# Reshaping a nanobody interface with a Vibrio AlpA family protein

The target was an AlpA family phage regulatory protein from Vibrio.

Target sequence: MNTGNQMITNTGTTIEPLTITTREVLETTGFSRSTLTRQEANNGFPKATVARGMYSRKAVYDWLRENGLM

Starting nanobody, numbered sequentially along its chain: QVQLQESGGGLVQAGGSLRLSCAASGSTSSILGFGWYRQAPGKEREQVAGITGGGITSYADSVKGRFTISRDNDTVYLQMNSLKPEDTAVYYCAAAALILDGTGKIVQYWGQGTQVTVSS

Folding the sequences together gives this model.
């Protein structure tokens, strides 16, 4: 389960971060690292352009919906 | 190849509950995620719920708080509570699965559907 991936503001409001790490992508999708690499190379998975090992959460979730995974 | 068979549909009064099941068979180890879709007469098919391989769920706004998708191995469920006449539709299970050809391509397989009718 993806417990502990949410951030709590000073007011106690839960928000999702705008970014998602490679580890979190693998946990979310259930992909192996090699599957993720192939999706990045061949199937339009978003590049980790925010920083090394960091993706746009929106872009990743949009991709998942487009591919019937979410 | 993946085959999907839905069950659990039927006639229920508004406010009632139904639980749909979808059993996957065949090359099920290639499945990366499941979704439930529905299509009412004269409308386009819409996704109502999805679950990723990592267990992350998603829902259409129209069903949030009322529907729950879950997965137990190769069987996926849709618990439908507080049903409304607007929920009347054929419900389809779908599975997104890897093709084992080294490219990592993902294809969707579909069940034949189960009718849900919500009467007022």
């Amino acid at each position: 389960m993806n417990t502990g991936n949410q951030m709590i503001t000073n007011t106690g409001t839960t928000i999702e971060p705008l970014t998602i790490t490679t580890r979190e992508v693998l946990e979310t999708t259930g992909f192996s690292r090699s599957t993720l690499t192939r999706q990045e190379a061949n199937n339009g998975f978003p590049k980790a352009t925010v920083a090394r090992g960091m993706y746009s959460r929106k872009a990743v979730y949009d991709w998942l919906r487009e591919n019937g995974l979410m | 190849q993946v085959q999907l068979q839905e069950s659990g549909g039927g006639l229920v009064q508004a406010g009632g509950s139904l639980r749909l099941s979808c059993a996957a068979s065949g090359s099920t180890s290639s499945i990366l995620g499941f979704g439930w879709y529905r299509q009412a007469p004269g409308k386009e098919r819409e996704q109502v719920a999805g679950i990723t391989g990592g267990g992350i769920t998603s829902y259409a706004d129209s069903v949030k708080g009322r529907f729950t998708i879950s997965r137990d191995n190769d069987t996926v469920y849709l618990q439908m509570n507080s049903l409304k006449p607007e929920d009347t539709a054929v419900y389809y299970c779908a599975a997104a699965a890897l093709i084992l050809d080294g490219t990592g391509k993902i294809v969707q397989y579909w069940g034949q559907g189960t009718q849900v009718t919500v009467s007022s």

All structures and binding effects here were predicted rather than measured, and they may be mistaken.

## Across the three binding loops

The first step changed binder Leu32 to Pro in CDR1, Ile56 to Tyr in CDR2 and Ile106 to Arg in CDR3, and the model indicated a weaker interface. In the parent, the best design so far, Leu32 rested against target Phe31, Ile56 against target Thr28, and Ile106 against target Gln39 and Trp63. The variant could not be placed reliably. A constrained backbone or a charge on a packing surface might have been responsible, and the parent was kept.

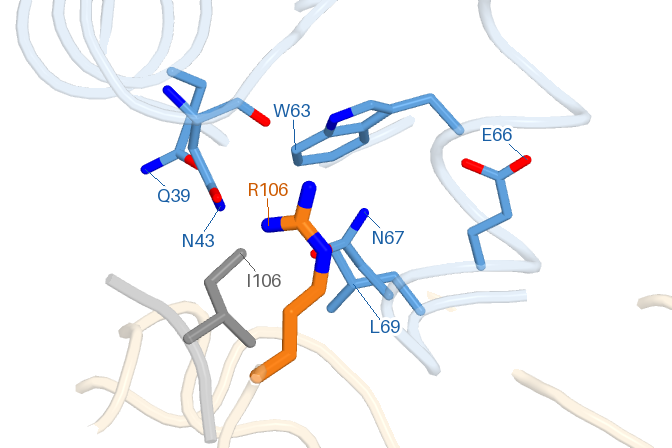
Ile106 to Arg, laid onto the parent's pose near target Gln39, Trp63 and Asn67, with the old side chain gray, the new one orange and target residues blue. Each close-up shows one of several predicted models, with close polar atoms joined by dashes; the text counts only contacts that most of the models share.

When the binder took on Gly50 to Leu in CDR2, with Leu98 to Met and Ile106 to Val in CDR3, the predicted result was essentially unchanged binding. Leu50 reached target Leu69 and Met70, Met98 remained marginal, and Val106 traded target Gln39 and Trp63 for Asn67. Binder Thr52 gained target Thr29, but it and binder Ser58 left target Met70, and binder Gly54 lost its backbone hydrogen bond. Gains and losses may have cancelled, and nothing was carried forward.

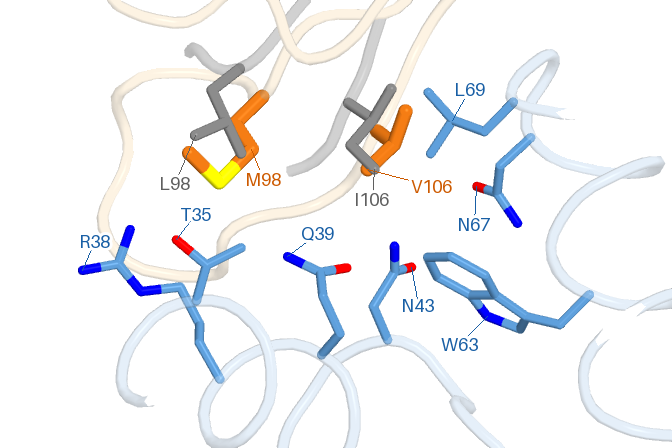
Ile106 to Val and Leu98 to Met, with target Thr35, Arg38, Gln39, Trp63 and Asn67.

In terms of predicted binding, Gly53 to Glu and Gly55 to Ala in CDR2, together with Ile106 to Leu, were a setback. The parent's Gly53 formed a backbone hydrogen bond with target Thr29, while its Gly55 grazed target Thr28. Side chains may have disturbed this glycine-rich stretch, but no dependable complex emerged to show it. The parent stayed.

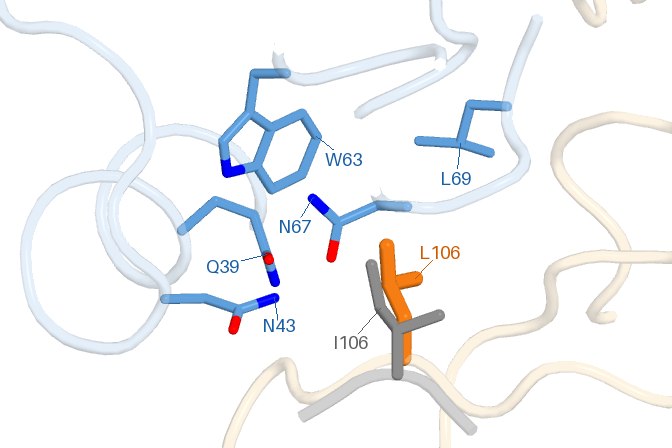
Ile106 to Leu beside target Gln39, Trp63 and Asn67.

The Gly102 to Ser variant, modelled with the target, seemed no different as a binder. This CDR3 position went from brushing target Arg38 to making a backbone hydrogen bond with target Asn42. Such a bond may merely replace one to water, and the serine was not adopted.

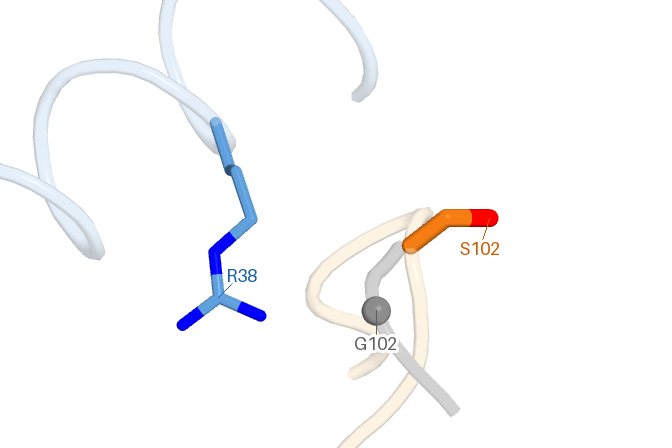
Gly102 to Ser near target Arg38.

## Around the target's C-terminal end and the rim

Predicted affinity following Ala96 to His, in CDR3, decreased relative to the parent. The alanine's methyl group had sat against target Leu69, and the variant had no trustworthy pose. Because this replacement came alone, it suggested that a larger, more polar ring fitted poorly beside that leucine. Alanine was retained.

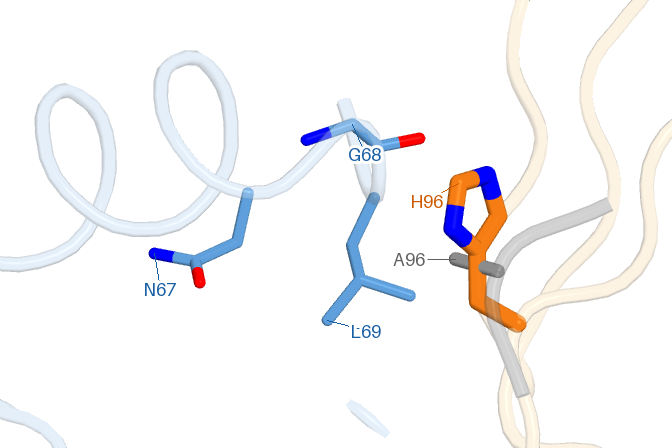
Ala96 to His beside target Asn67, Gly68 and Leu69.

According to the model, Gly33 to Asp in CDR1, Gly54 to Leu in CDR2 and Ala96 to Val greatly weakened the interface. In the parent, Gly33 and Ala96 lay by target Leu69, and Gly54 bonded to the backbone of target Thr28. Each replacement enlarged a small residue, so crowding was plausible, although the variant's placement was too uncertain to tell. All were discarded.

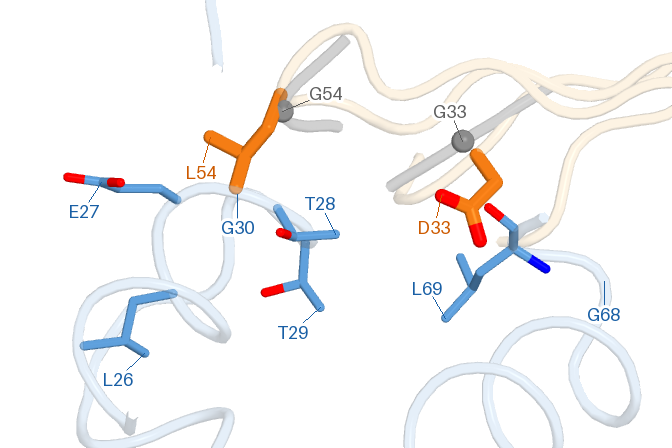
Gly54 to Leu and Gly33 to Asp, laid onto the parent's pose near target Thr28, Thr29 and Leu69.

Giving the binder Lys105 to Arg produced no appreciable change in computed binding. Neither side chain held a lasting contact from this CDR3 position, so exchanging one long positive residue for another probably mattered little to the target. The parent was kept.

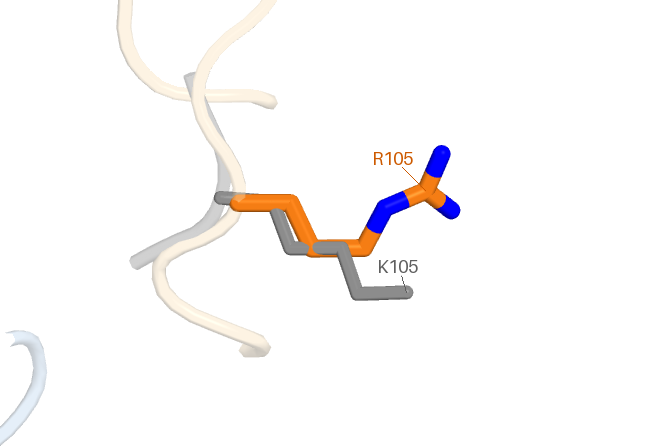
Lys105 to Arg, with no target residue close enough to be drawn.

For predicted binding, Gly50 to Ala was an improvement over the parent. Glycine had scarcely reached target Met70, whereas alanine settled against it, although binder Thr52 gave up its own contact there. A methyl group apparently filled a small hydrophobic space without the wider rearrangement seen in the earlier variant containing Leu50. This design became the parent.

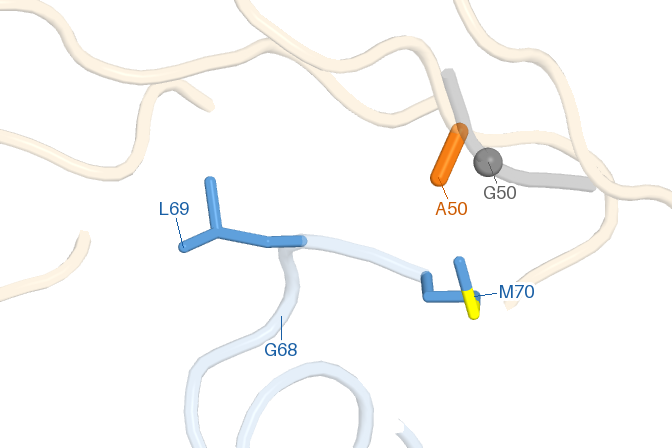
Gly50 to Ala beside target Gly68, Leu69 and Met70.

## From target Thr28 to Asn43

Modelled in complex, the variant with Leu32 to Phe and Gly102 to Asp appeared to bind about as well as the parent. Phe32 covered target Gly30 as well as Phe31, while Asp102 stayed peripheral. Binder Thr52 and Ala96 gained packing, but binder Gly53 and Gly54 lost their backbone bonds, both by now made to target Thr29, and binder Ser58 left target Met70. Extra packing may have offset those losses, and neither replacement was kept.

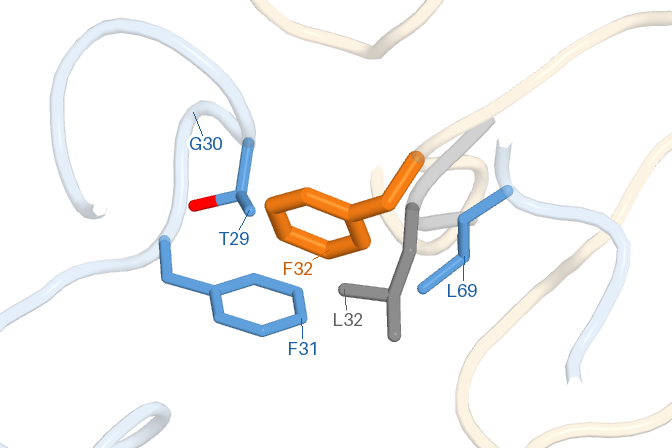
Leu32 to Phe with target Gly30, Phe31 and Leu69.

After Gly53 to Arg, Ile56 to Leu and Lys105 to Leu, the expected affinity increased. Arg53 preserved the backbone bond to target Thr29 and also leaned on target Gly30. Leu56 spanned target Thr28 and Met70, where isoleucine had engaged only the threonine, and Leu105 settled against target Asn43, which lysine had only skimmed. Each added packing, so none could be credited alone. All three entered the parent.

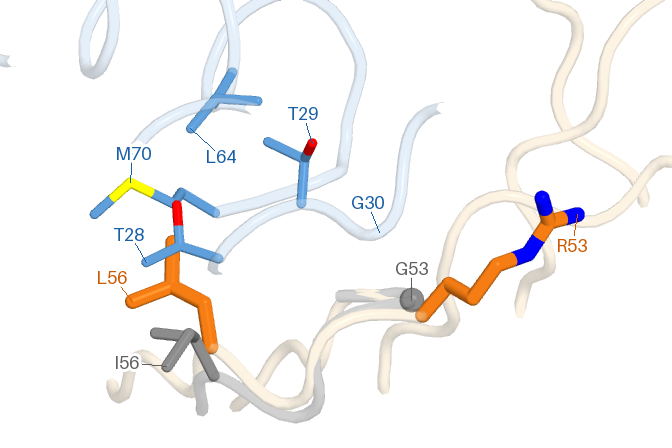
Ile56 to Leu and Gly53 to Arg, with target Thr28, Thr29, Gly30 and Met70.

The model suggested that Leu98 to Glu and Leu100 to Pro, both in CDR3, strengthened the interface. Leu98 had simply rested on target Thr35. Glu98 hydrogen-bonded to target Thr35 and Gln39 and formed a salt bridge with target Arg38, while binder Leu32 gained contact with target Leu69. A carboxylate suited this polar, positively charged patch of helix and offered the likelier explanation. Position 100 had no stable contact before or after, but proline could have helped by stiffening the loop. Both replacements were carried forward.

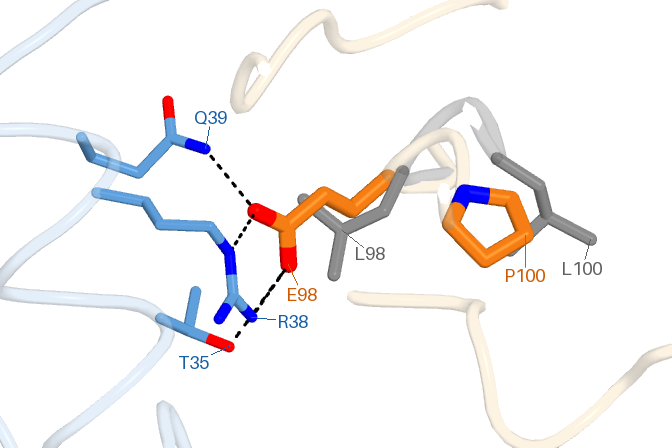
Leu98 to Glu and Leu100 to Pro, with target Thr35, Arg38 and Gln39.

## The CDR2 loop

With Thr52 to Asp, Leu56 to Met and Ser58 to Ala, all in CDR2, the computed result was a large loss of binding. Thr52 had hydrogen-bonded to the backbone of target Thr28 and touched target Thr29 and Leu69, but Asp52 kept only the Thr29 contact. Binder Arg53 also lost its bond to target Thr29, and binder Glu98 its bond to target Thr35. Met56 and Ala58 retained their partners, so suspicion fell on aspartate, which lacks threonine's hydroxyl donor and methyl group. The parent stood.

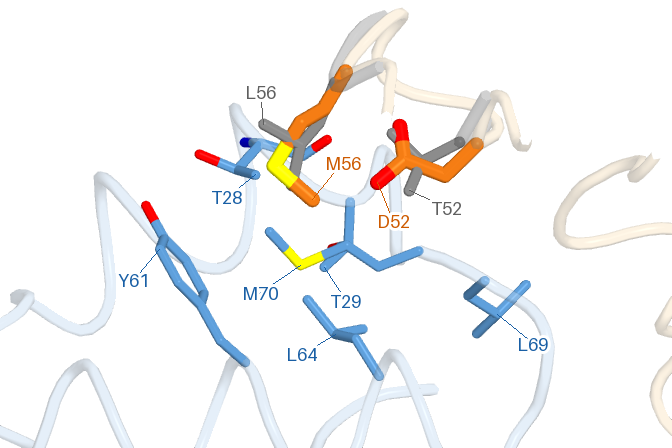
Leu56 to Met and Thr52 to Asp, with target Thr28, Thr29, Leu69 and Met70.

In terms of modelled binding, Ala50 to Glu, Gly54 to Leu and Glu98 to Asp fell far behind the parent and were dropped. No reliable pose was found. The set put a charge where alanine had met target Met70, added bulk where glycine bonded to target Thr29, and shortened the side chain that reached target Arg38. Any of these could have contributed.

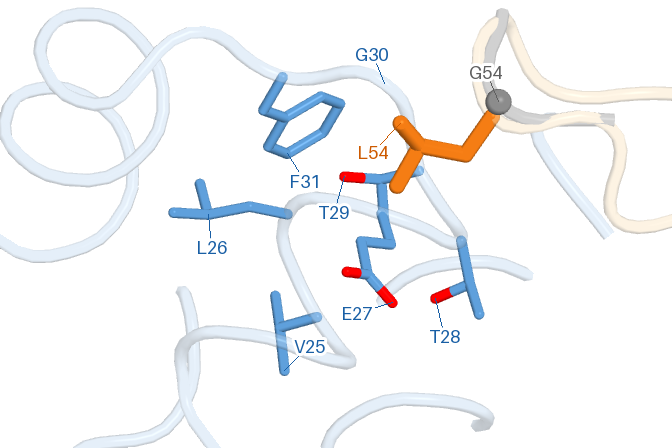
Gly54 to Leu, laid onto the parent's pose near target Glu27, Thr28, Thr29 and Gly30.

The variant carrying Gly54 to Phe and Leu56 to Ile looked a much weaker binder in the model. Its position on the target was unresolved, and it was set aside. Isoleucine had been accommodated at position 56 in earlier parents, which made the aromatic ring replacing the backbone-bonded glycine the more probable cause.

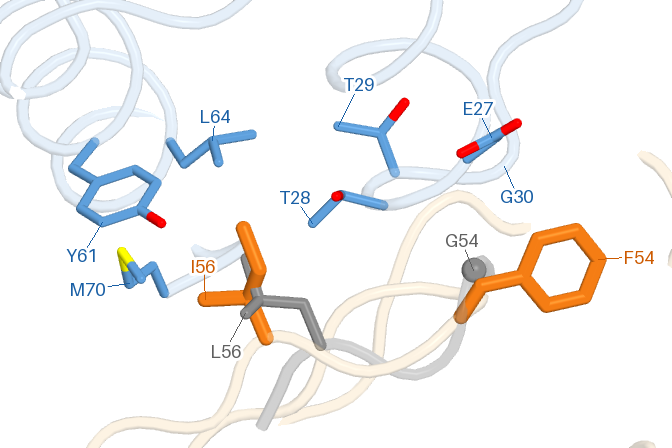
Leu56 to Ile and Gly54 to Phe, with target Thr28, Thr29, Gly30 and Met70.

Predicted affinity following Gly54 to Leu alone dropped sharply. Leucine made contact with target Glu27 and Gly30, but the backbone hydrogen bond to target Thr29 disappeared. Glycine allows close approach and backbone angles that other residues disfavor, and either property may have enabled that bond. The new packing evidently did not compensate, so glycine stayed.

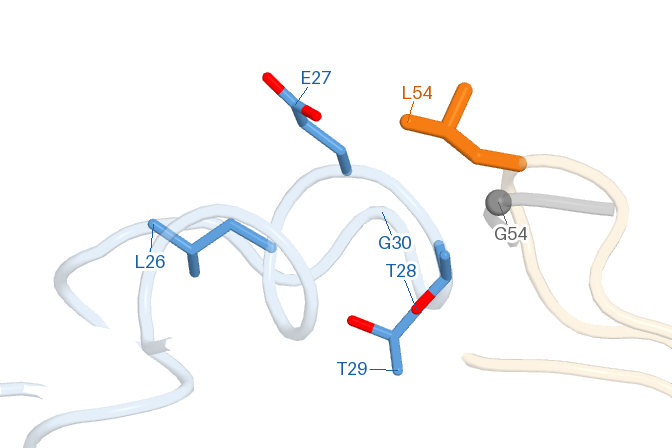
Gly54 to Leu beside target Glu27, Thr29 and Gly30.

## CDR2 and its flanking loops

By the model's account, Leu32 to Gln in CDR1 and Gly104 to Met in CDR3 weakened the interface. Gln32 kept target Phe31 but lost target Leu69, and Met104 lacked glycine's backbone bond to target Gln39. Binder Ala96 parted from target Leu69, binder Ile106 from target Gln39, and binder Thr103 lost its bond to target Asn42. Fresh packing by binder Glu98, Thr103 and Leu105 suggested that CDR3 had shifted. Neither replacement could be blamed alone, and neither was kept.

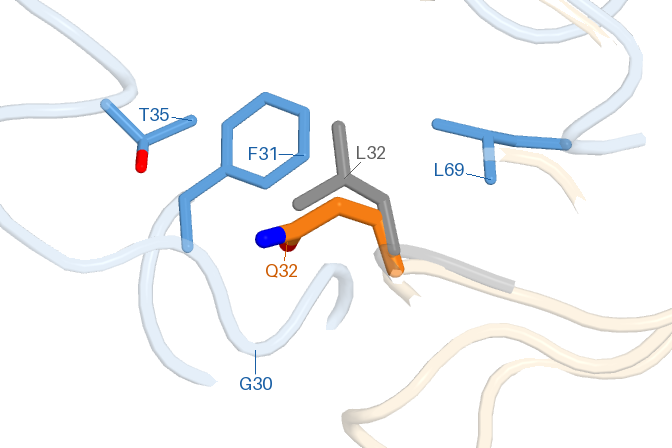
Leu32 to Gln near target Phe31 and Leu69.

When the binder received Gly33 to Ala, Thr52 to Asp and Glu98 to Pro, the prediction was a severe loss of binding. There was no credible complex to inspect. Chemically, Asp52 again removed the hydroxyl suited to the backbone of target Thr28, Pro98 could not pair with target Arg38, and Ala33 added bulk near target Leu69. The parent was retained.

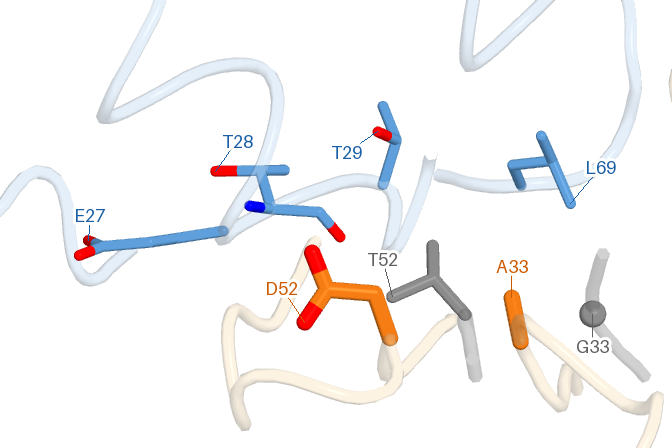
Thr52 to Asp and Gly33 to Ala, with target Thr28, Thr29 and Leu69.

As for computed binding, Gly54 to Ile, Leu56 to Arg and Gly102 to Arg were a major setback. Ile54 lay against target Glu27, Thr28 and Gly30, but neither it nor binder Arg53 bonded to target Thr29. Arg56 lost target Met70, and binder Thr52 lost target Leu69. Arg102 gained a backbone bond to target Asn42, as serine had done without benefit. The disturbed CDR2 seemed the main cost, and the set was rejected.

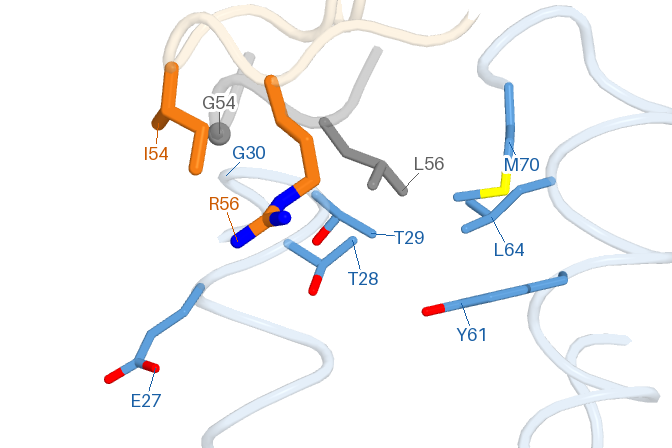
Gly54 to Ile and Leu56 to Arg, with target Glu27, Thr28, Gly30 and Met70.

The variant with Gly54 to Tyr and Ser58 to Pro, modelled with the target, appeared far weaker and was not kept. In the parent, these positions engaged the backbone of target Thr29 and target Met70, respectively. The variant found no convincing placement. Losing Gly54 fitted the earlier pattern, although proline might also have distorted the backbone.

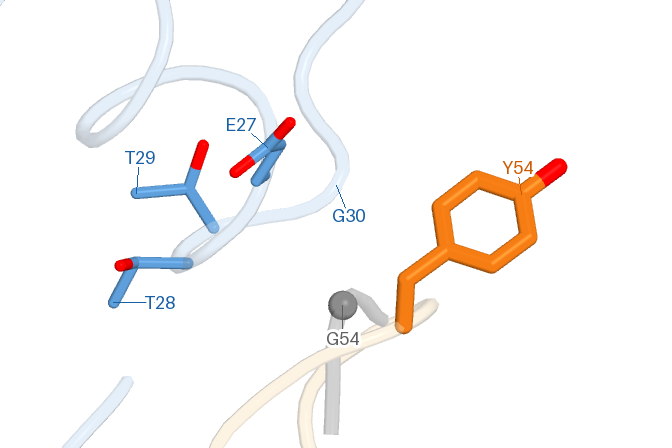
Gly54 to Tyr beside target Glu27, Thr28, Thr29 and Gly30.

## The whole interface

The best design combined Gly50 to Ala, Gly53 to Arg, Ile56 to Leu, Leu98 to Glu, Leu100 to Pro and Lys105 to Leu. It was predicted to bind far better than the starting nanobody, and its interface was modelled with confidence.

Final sequence: QVQLQESGGGLVQAGGSLRLSCAASGSTSSILGFGWYRQAPGKEREQVAAITRGGLTSYADSVKGRFTISRDNDTVYLQMNSLKPEDTAVYYCAAAAEIPDGTGLIVQYWGQGTQVTVSS

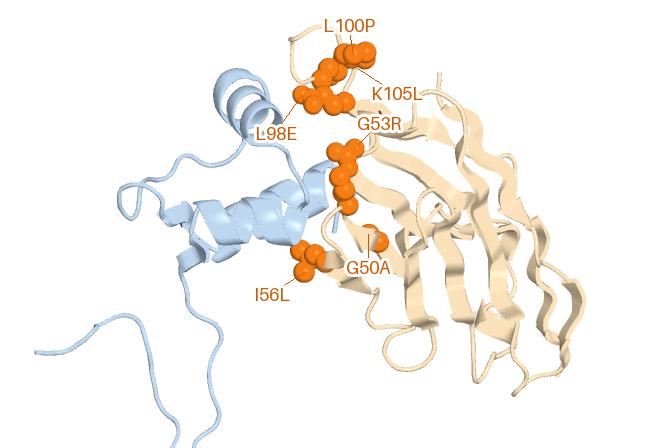
The final complex, with the target pale blue, the binder pale orange and side chains that differ from the start as orange spheres.

The predictions favored a CDR2 that hydrogen-bonded to the backbone of target Thr28 and Thr29, with threonine at binder position 52 and glycine at 54. Position 53 could carry arginine and keep its bond. Around target Phe31, Leu69 and Met70, they favored modest nonpolar side chains: alanine at binder positions 50 and 96, and leucine at 32 and 56, supported by binder Ser58.

Along the target helix bearing Thr35, Arg38 and Gln39, the favored partner was glutamate at binder position 98, introduced together with Pro100. Binder Thr103 and Gly104 supplied backbone bonds, and Ile106 covered target Gln39, Trp63 and Asn67, while binder position 102 seemed tolerant.

Above all, the predictions argued against a bulky residue at binder position 54. They also disfavored histidine at 96 and, on the evidence of combined replacements only, aspartate at 52. Added packing tended to be favored when the backbone hydrogen bonds survived it.